Researcher: The target is a ribbon-helix-helix domain-containing protein from Pseudomonadota, with this sequence: MISQRDVTAPTTDPVKEFAVVKRSVVVDGHKTSVSLEDAFWSSLKDIAARRGLSLSMQIAAIDQHRRTSNLSSAIRLFVLDYFRERAISTMFIGERVTAPKLTSAH

The starting minibinder is: SEEIRREIEEAAENLDELLSEKGPKLLQKLQALEEAAESGGESSAEEVREAAREDFEEFMSEVDKIAERLARLRAAL

Modelled complex:
Amino acid sequence: MISQRDVTAPTTDPVKEFAVVKRSVVVDGHKTSVSLEDAFWSSLKDIAARRGLSLSMQIAAIDQHRRTSNLSSAIRLFVLDYFRERAISTMFIGERVTAPKLTSAH
Amino acid sequence: SEEIRREIEEAAENLDELLSEKGPKLLQKLQALEEAAESGGESSAEEVREAAREDFEEFMSEVDKIAERLARLRAAL
Repeated sequence: MISQRDVTAPTTDPVKEFAVVKRSVVVDGHKTSVSLEDAFWSSLKDIAARRGLSLSMQIAAIDQHRRTSNLSSAIRLFVLDYFRERAISTMFIGERVTAPKLTSAH
Repeated sequence: SEEIRREIEEAAENLDELLSEKGPKLLQKLQALEEAAESGGESSAEEVREAAREDFEEFMSEVDKIAERLARLRAAL
């Protein structure tokens, strides 16, 4: 398939800017599937890498603490919560006048 | 208690819908925040940061409402 400069490569997008893609994963030794937007999938992989976990281990940890009946939603919430904590730290830069990094805190 | 369990399922489904409807766009904005911090693109980063903050606060308000409903329903079991 040759869609390099195809205008429609995009269908990628406008139509499905946040298209959900079904993917196979292994959880607790069993193959299962999750349906996630590319942004959530890519973020999940990045978070696992930052934590030194395989993707399967990260998903298993999310599944173990899952309170929803839907693994895909549990992953979405996990990813959003991860970035929420990072964004909150960034958003408070101006209010952290006692930012310890400037002085004695390690 | 059967009615309470049904309401818990409904609240969980509402949370799933919220995550599906608003989650991707919010994630995109949060990732733009992280990308701007890495690249040092300050002017566009500031605008993206403010927009993400507003959407994030609105989203969390909706999440908190559903989470409070779930907590009340579970306490009533």

Modeller: All structures and outcomes here are computed, so any statement about binding reflects the predicted quality of the interface, untested by experiment.

Researcher: The first mutant combines Glu34Ser and Ala67Arg. In the binder's first helix, Glu34 forms salt bridges with target Arg50 and Arg86 and rests against Phe83. Ala67, in the second helix, has no stable contact. What happens?

Modeller: It outperforms the start in silico and becomes the current lead, carrying both substitutions forward. Ser34 gives up the glutamate's contacts, but binder Arg67 lies against target Leu77 and pairs with Asp81, while binder Asp64 gains a salt bridge to Arg84. The new charge pairs plausibly outweigh those lost, though neither substitution is tested alone.

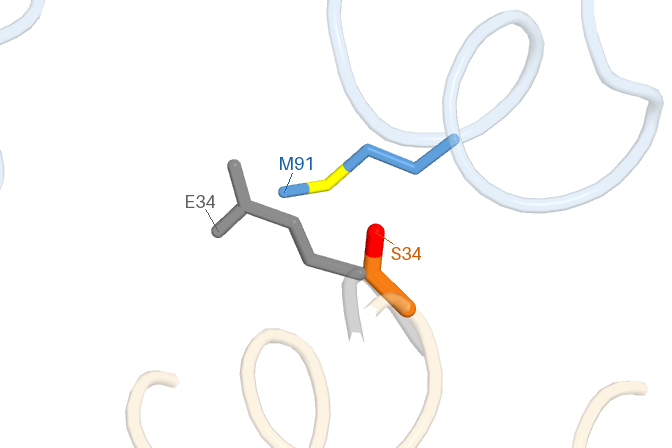
Glu34Ser near target Met91, with the old binder overlaid on the new pose; the old side chain is gray, the new one orange and target residues blue. Dashes in these pictures mark polar contacts in a single prediction; the discussion ignores those that don't recur across predictions.

Researcher: What about Leu27Met? This first-helix leucine sits against target Ala39, Phe40, Val79 and Phe83.

Modeller: The mutant ranks about level with the current lead and is not kept. Methionine trades Ala39 for Leu80 and retains the other contacts, suggesting that this hydrophobic patch accepts either nonpolar shape.

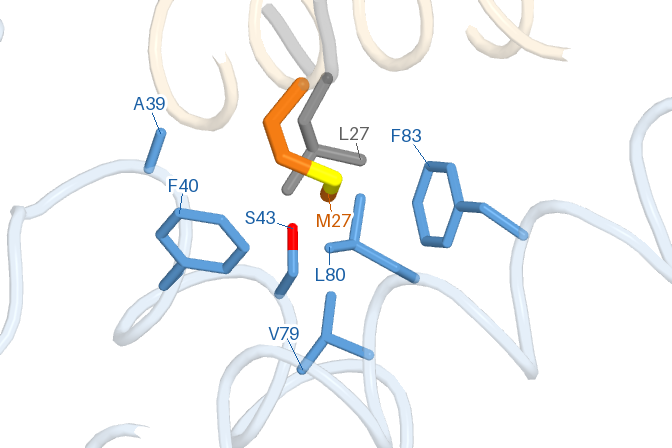
Leu27Met with target Ala39, Phe40, Ser43, Val79, Leu80 and Phe83.

Researcher: How do Lys25Arg and Asp64Pro fare? Binder Lys25 leans on target Phe18, and Asp64 has that salt bridge to Arg84.

Modeller: By the model, this mutant is less likely to bind. Arg25 only grazes Phe18 and Pro64 loses the bridge, and new contacts elsewhere with target Arg84, Arg86 and Met91 do not compensate. Proline is the likelier culprit, since it removes a charge and disrupts a helix's backbone hydrogen bonding.

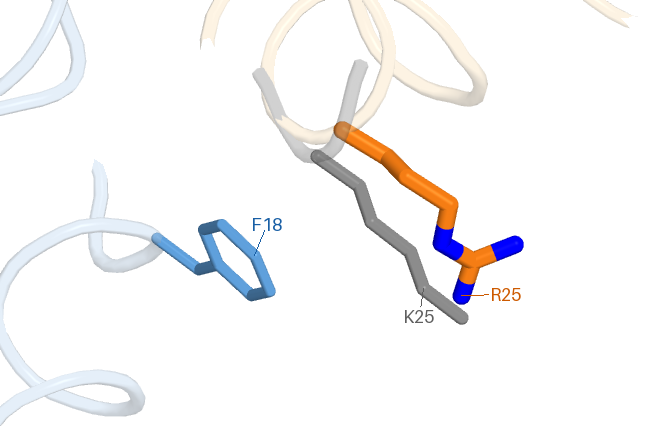
Lys25Arg beside target Phe18.

Researcher: Take Leu19Ala with Gln28Phe, both in the first helix. Leu19 nestles against target Ser73, Arg76 and Leu77, while Gln28 brushes Phe18.

Modeller: That pair ranks far lower, and the binder can no longer be placed reliably on the target. Alanine probably leaves a gap where leucine filled the interface, but the bulky phenylalanine may contribute too.

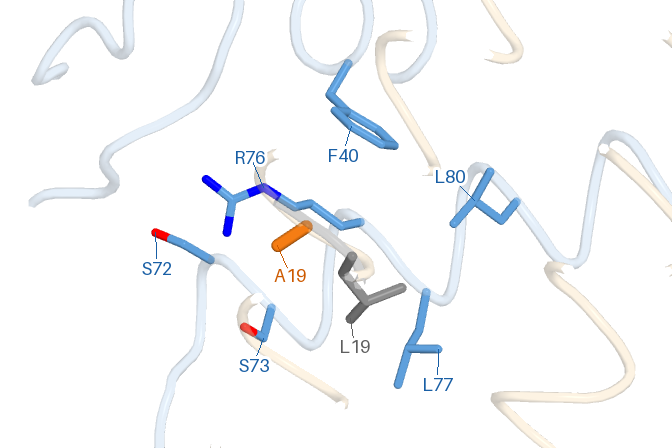
Leu19Ala overlaid on the earlier pose, with target Phe40, Ser72, Ser73, Arg76, Leu77 and Leu80.

Researcher: And Gln31Pro with Arg67Ser? Binder Gln31 hydrogen-bonds to target Ser43, and binder Arg67 engages Leu77 and Asp81.

Modeller: The mutant underperforms in silico. Pro31 loses the hydrogen bond, and Ser67 merely skims the target's own Arg67, although binder Leu15 and Asp16 settle against target Thr68 and Ser73. Either lost interaction could explain the drop, as could a proline inside the first helix.

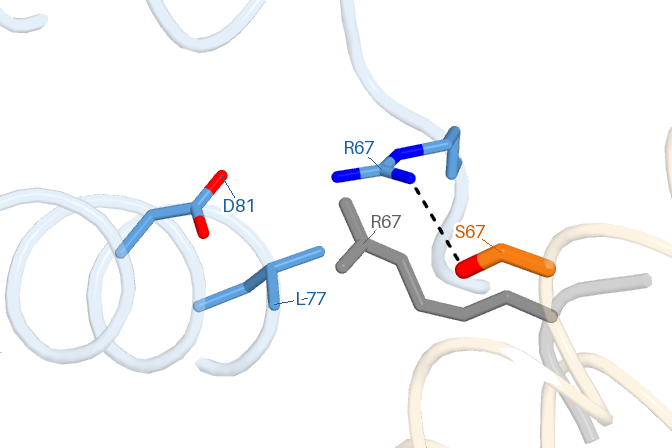
Binder Arg67Ser with target Arg67, Leu77 and Asp81.

Researcher: Suppose we pair Leu19Tyr with Leu30Arg. Binder Leu19 again starts against target Ser73, Arg76 and Leu77, and Leu30 against Phe83.

Modeller: Binding is far less likely, by the model, and no trustworthy arrangement of the complex emerges. Both mutants that replace Leu19 fall steeply, which suggests a snug site where alanine is too small and tyrosine too large. Each has a second substitution, however, and here it puts a charge beside an aromatic ring.

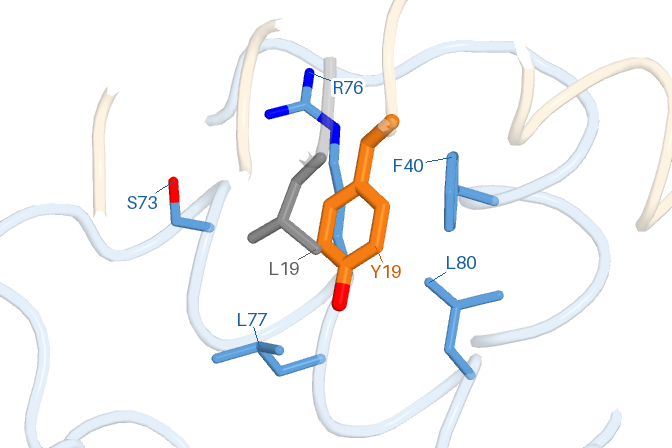
Leu19Tyr with target Phe40, Ser73, Arg76, Leu77 and Leu80.

Researcher: What do Leu15Ile and Arg49Lys do? Binder Leu15 lightly touches target Thr68 and Leu77, and Arg49, in the second helix, holds no lasting contact.

Modeller: Conservative as they are, the mutant ranks lower. Ile15 keeps only a faint touch on Thr68, and Lys49 reaches target Met91. These small shifts do not explain the result.

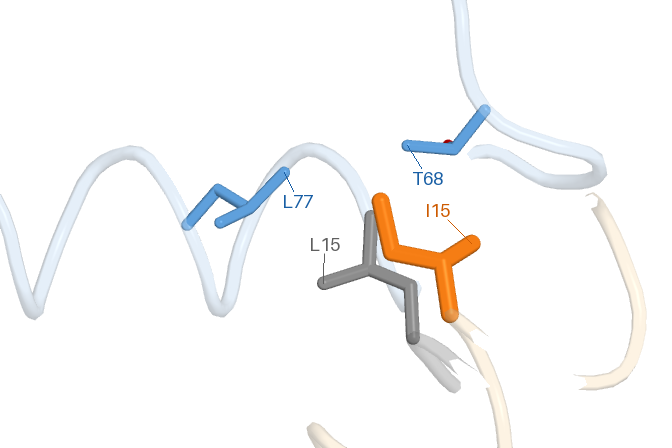
Leu15Ile near target Thr68 and Leu77.

Researcher: Consider Leu30Lys and Met60Phe. Binder Leu30 meets target Phe83, while Met60, in the second helix, lies along Arg84.

Modeller: The mutant is about as likely to bind, by the model, so the current lead stays. Lys30 still meets Phe83, presumably through its aliphatic stem. Phe60 spreads across target Leu77, Leu80, Asp81 and Arg84, and binder Asp16 closes on Ser73. The substitutions may offset each other, or both may be neutral; the broader contact alone is no assurance of improvement.

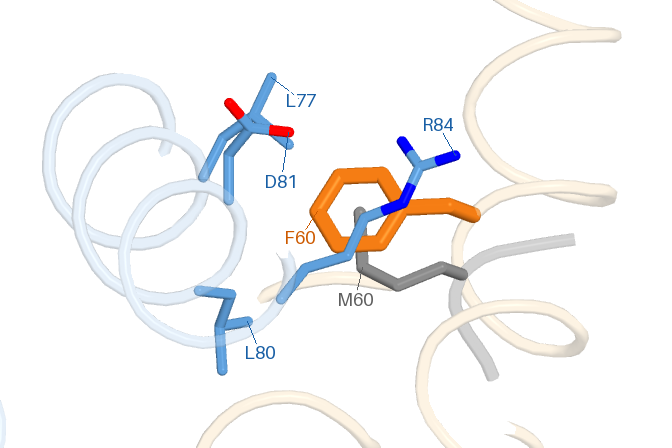
Met60Phe with target Leu77, Leu80, Asp81 and Arg84.

Researcher: What if Lys25Leu comes with Arg67Asp? Binder Lys25 contacts target Phe18, and binder Arg67 contacts Leu77 and Asp81.

Modeller: It underperforms the current lead in silico. Leu25 keeps Phe18, while Asp67 abandons Leu77 and Asp81 for a salt bridge with target Arg67. Together with the serine mutant, this suggests that the position favors a long, positive side chain that reaches both the leucine and the aspartate.

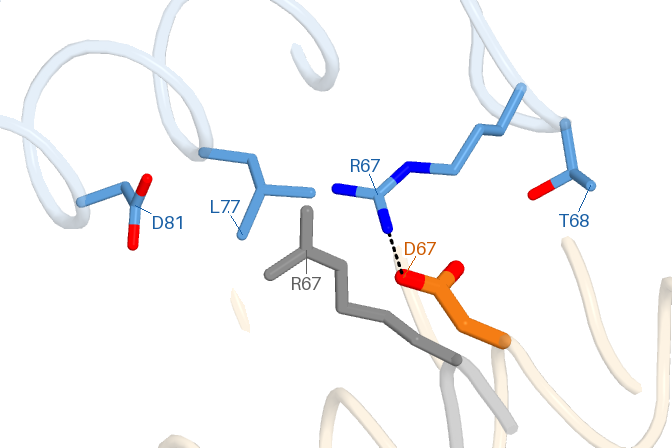
Binder Arg67Asp with target Arg67, Thr68, Leu77 and Asp81.

Researcher: How about Ser20Arg and Leu30Ile, in the first helix? Ser20 is only just in reach of target Glu37 and Arg76, and Leu30 rests on Phe83.

Modeller: This mutant ranks higher and becomes the current lead with both substitutions. Arg20 lies against target Arg76, while Ile30 has no persistent contact in this prediction. Despite their like charges, arginines can associate through their long stems and flat ends, which may add useful packing. Isoleucine's share cannot be separated out.

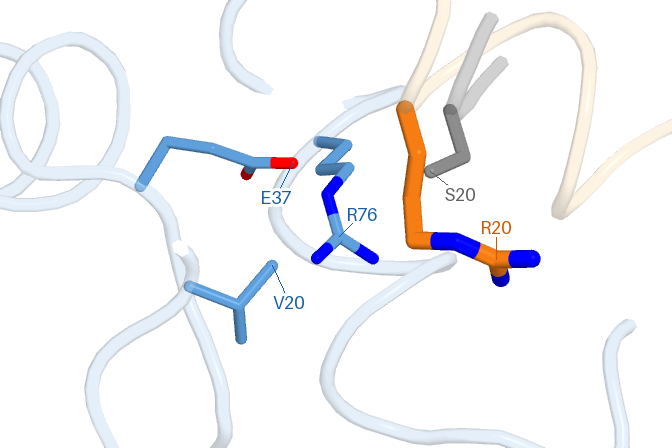
Ser20Arg with target Val20, Glu37 and Arg76.

Researcher: Now Lys25Arg with Gln31Asn. Binder Lys25 sits on target Phe18, while Gln31 hydrogen-bonds to Ser43 and touches Phe83.

Modeller: In silico the mutant performs much like the current lead, which stands. Arg25 keeps Phe18, the shorter Asn31 keeps the hydrogen bond but lets go of Phe83, and binder Leu15 gains target Leu77. Either amide seems to serve. Arginine's being tolerated at 25 also points toward Asp64Pro as the earlier problem.

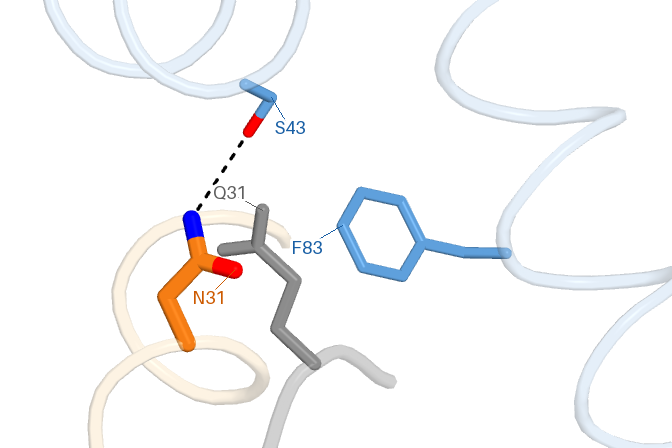
Gln31Asn with target Ser43 and Phe83.

Researcher: What follows from Arg20Asp and Glu35Asp? Binder Arg20 lies against target Arg76, and Glu35 has no regular partner on the target.

Modeller: The mutant ranks far lower. Yet Asp20 forms a salt bridge with Arg76, Asp35 remains unengaged, and binder Leu15 gains target Thr68. The contacts alone do not account for so large a fall. Lost arginine packing may matter, and aspartate favors helices less than either residue it replaces.

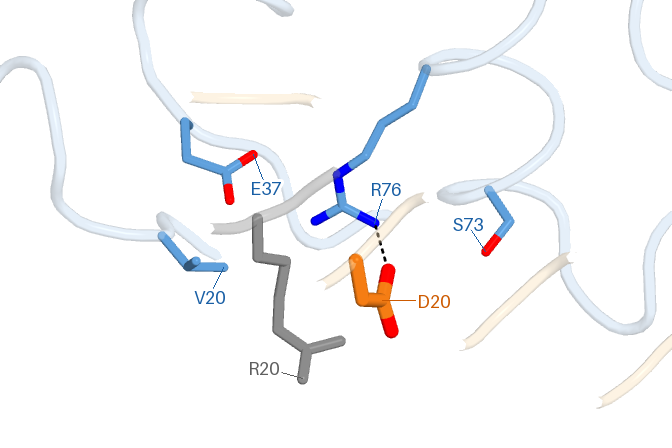
Arg20Asp with target Val20, Glu37, Ser73 and Arg76.

Researcher: And Arg20Ser with Met60Phe? In the current lead, Arg20 contacts target Arg76, and Met60 contacts Leu80 and Arg84.

Modeller: The model finds it less likely to bind. Ser20 only brushes Glu37 and Arg76, while Phe60 covers Leu80, Asp81 and Arg84. Binder Ala12, Leu15 and Asp16 gain target contacts, but Gln31 loses Phe83. Since Phe60 appeared earlier in a mutant that held level, losing Arg20 is the more plausible cause.

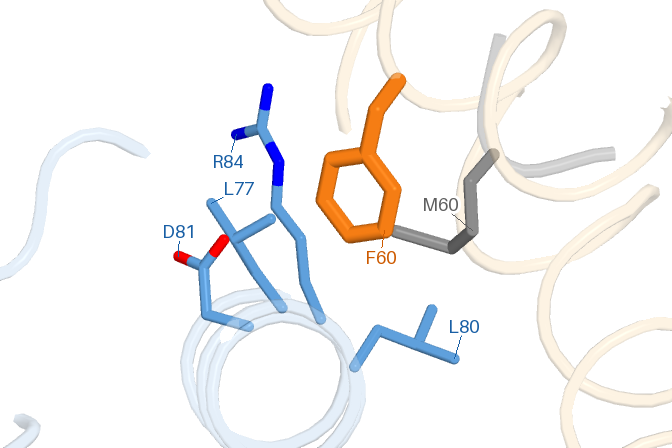
Met60Phe with target Leu77, Leu80, Asp81 and Arg84.

Researcher: What about Glu38Arg alone? This first-helix glutamate makes no sustained contact with the target.

Modeller: The ranking is essentially unchanged, and the substitution is left behind. Arg38 comes near the like charge of target Arg50, but at this peripheral site flexible side chains can probably accommodate the repulsion.

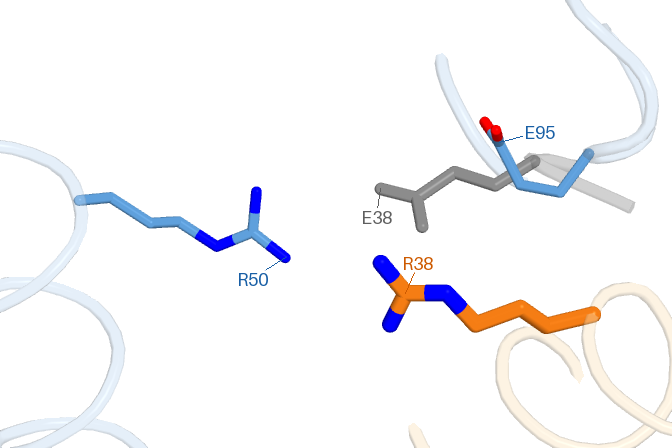
Glu38Arg near target Arg50 and Glu95, with the old binder overlaid on the new pose.

Researcher: In the second helix, take Phe56Leu and Asp64Glu. Phe56 presses on target Leu80 and Arg84, and Asp64 pairs with Arg84.

Modeller: Together they underperform in silico. Leu56 keeps only Arg84, and Glu64 fails to hold the salt bridge. Binder Met60 also loses Leu80 and binder Arg67 loses Asp81, although Leu26 and Val63 pick up target Leu80 and Leu77. This helix's fit seems to depend on side-chain size and reach, even when the chemistry is preserved.

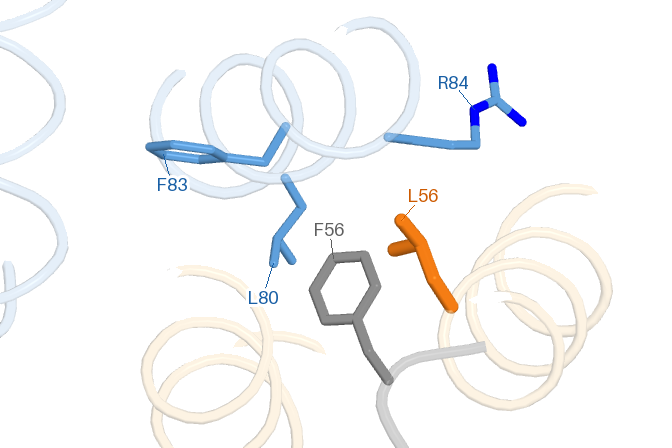
Phe56Leu with target Leu80, Phe83 and Arg84.

Researcher: How do Gly23Phe and Arg53Tyr compare? Gly23, in the first helix, grazes target Phe40 and Leu80. Arg53, in the second, has no firm contact in the current lead.

Modeller: This mutant is far less likely to bind, by the model, and its position on the target becomes uncertain. Glycine probably allows the helix a close approach that a phenyl ring would block, though Tyr53 cannot be cleared of blame.

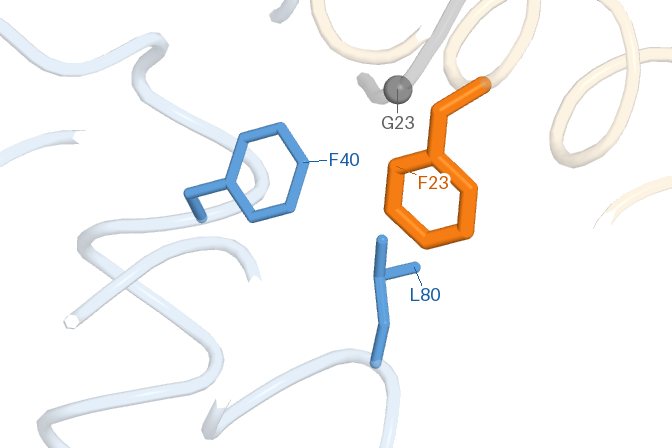
Gly23Phe with target Phe40 and Leu80.

Researcher: What does Asp16Ser do? This first-helix aspartate hydrogen-bonds to target Ser73.

Modeller: It ranks about the same, so Asp16 stays. Serine preserves the hydrogen bond, binder Leu15 gains target Leu77, and binder Arg20's charge sits close to that of Arg76. A small polar group appears sufficient here, without a negative charge.

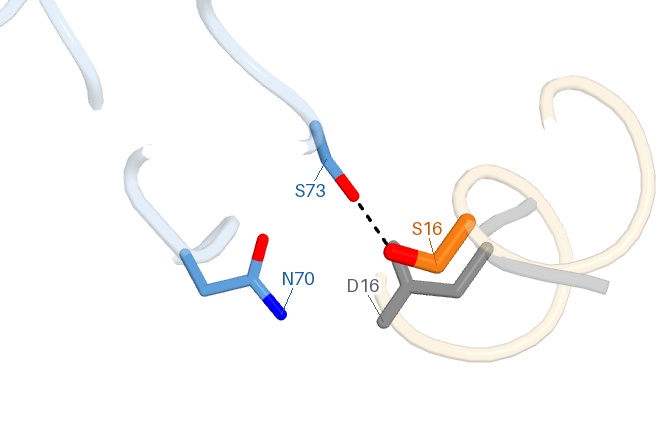
Asp16Ser with target Asn70 and Ser73.

Researcher: And Glu57Phe? This second-helix glutamate makes only glancing contact with target Ile88.

Modeller: It outperforms the current lead in silico and is kept. Phe57 lies against target Arg84, Ile88 and Met91. As the only substitution, it earns the credit, probably because its ring covers a largely nonpolar surface that suits glutamate poorly.

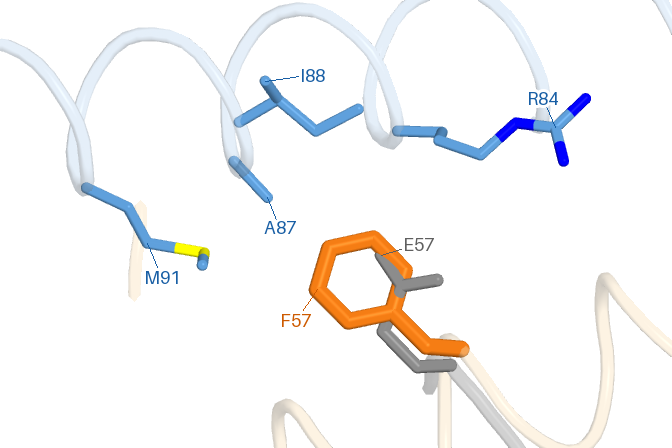
Glu57Phe with target Arg84, Ala87, Ile88 and Met91.

Researcher: Which design comes out best overall?

Modeller: That mutant, which carries Ser20Arg, Leu30Ile, Glu34Ser, Glu57Phe and Ala67Arg. It ranks far higher than the start, and its interface is predicted with confidence. Its sequence is: SEEIRREIEEAAENLDELLREKGPKLLQKIQALSEAAESGGESSAEEVREAAREDFFEFMSEVDKIRERLARLRAAL

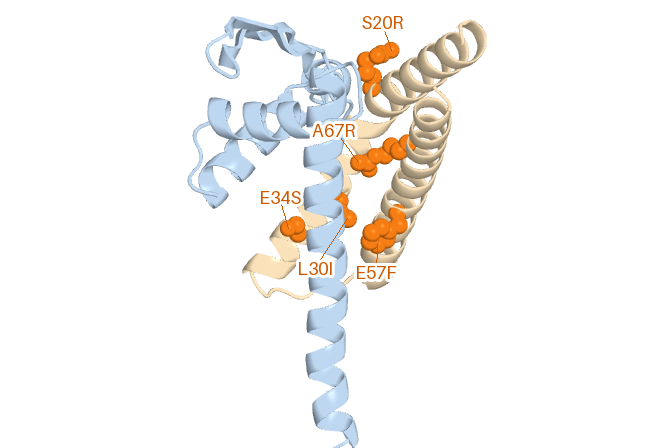
The whole final complex, with the target pale blue, the binder pale orange and side chains that differ from the start as orange spheres.

Researcher: So what does this target want from a binder?

Modeller: The predictions favor a hydrophobic center supplied by both binder helices. On the first, Leu19 fits against target Ser73, Arg76 and Leu77, Pro24 meets Phe18 and Phe40, and leucine or methionine at 27 covers Phe40, Val79 and Phe83. On the second, Phe56, Phe59 and Met60 gather around target Leu80, and Phe57 extends the cover to Ile88 and Met91.

Around that center, they favor long arginines at binder positions 20 and 67, facing target Arg76 and the Leu77–Asp81 pair respectively, and aspartate at 64 opposite Arg84. Hydrogen bonds to target Ser73 and Ser43 allow some choice: aspartate or serine at 16, and glutamine or asparagine at 31.

The predictions argue against resizing Leu19, adding bulk at Gly23, shrinking Phe56, putting proline at 31 or 64, and placing aspartate at 20 or 67, though these warnings all come from paired substitutions. A salt bridge is not enough on its own, and is best judged alongside the packing it keeps or gives up.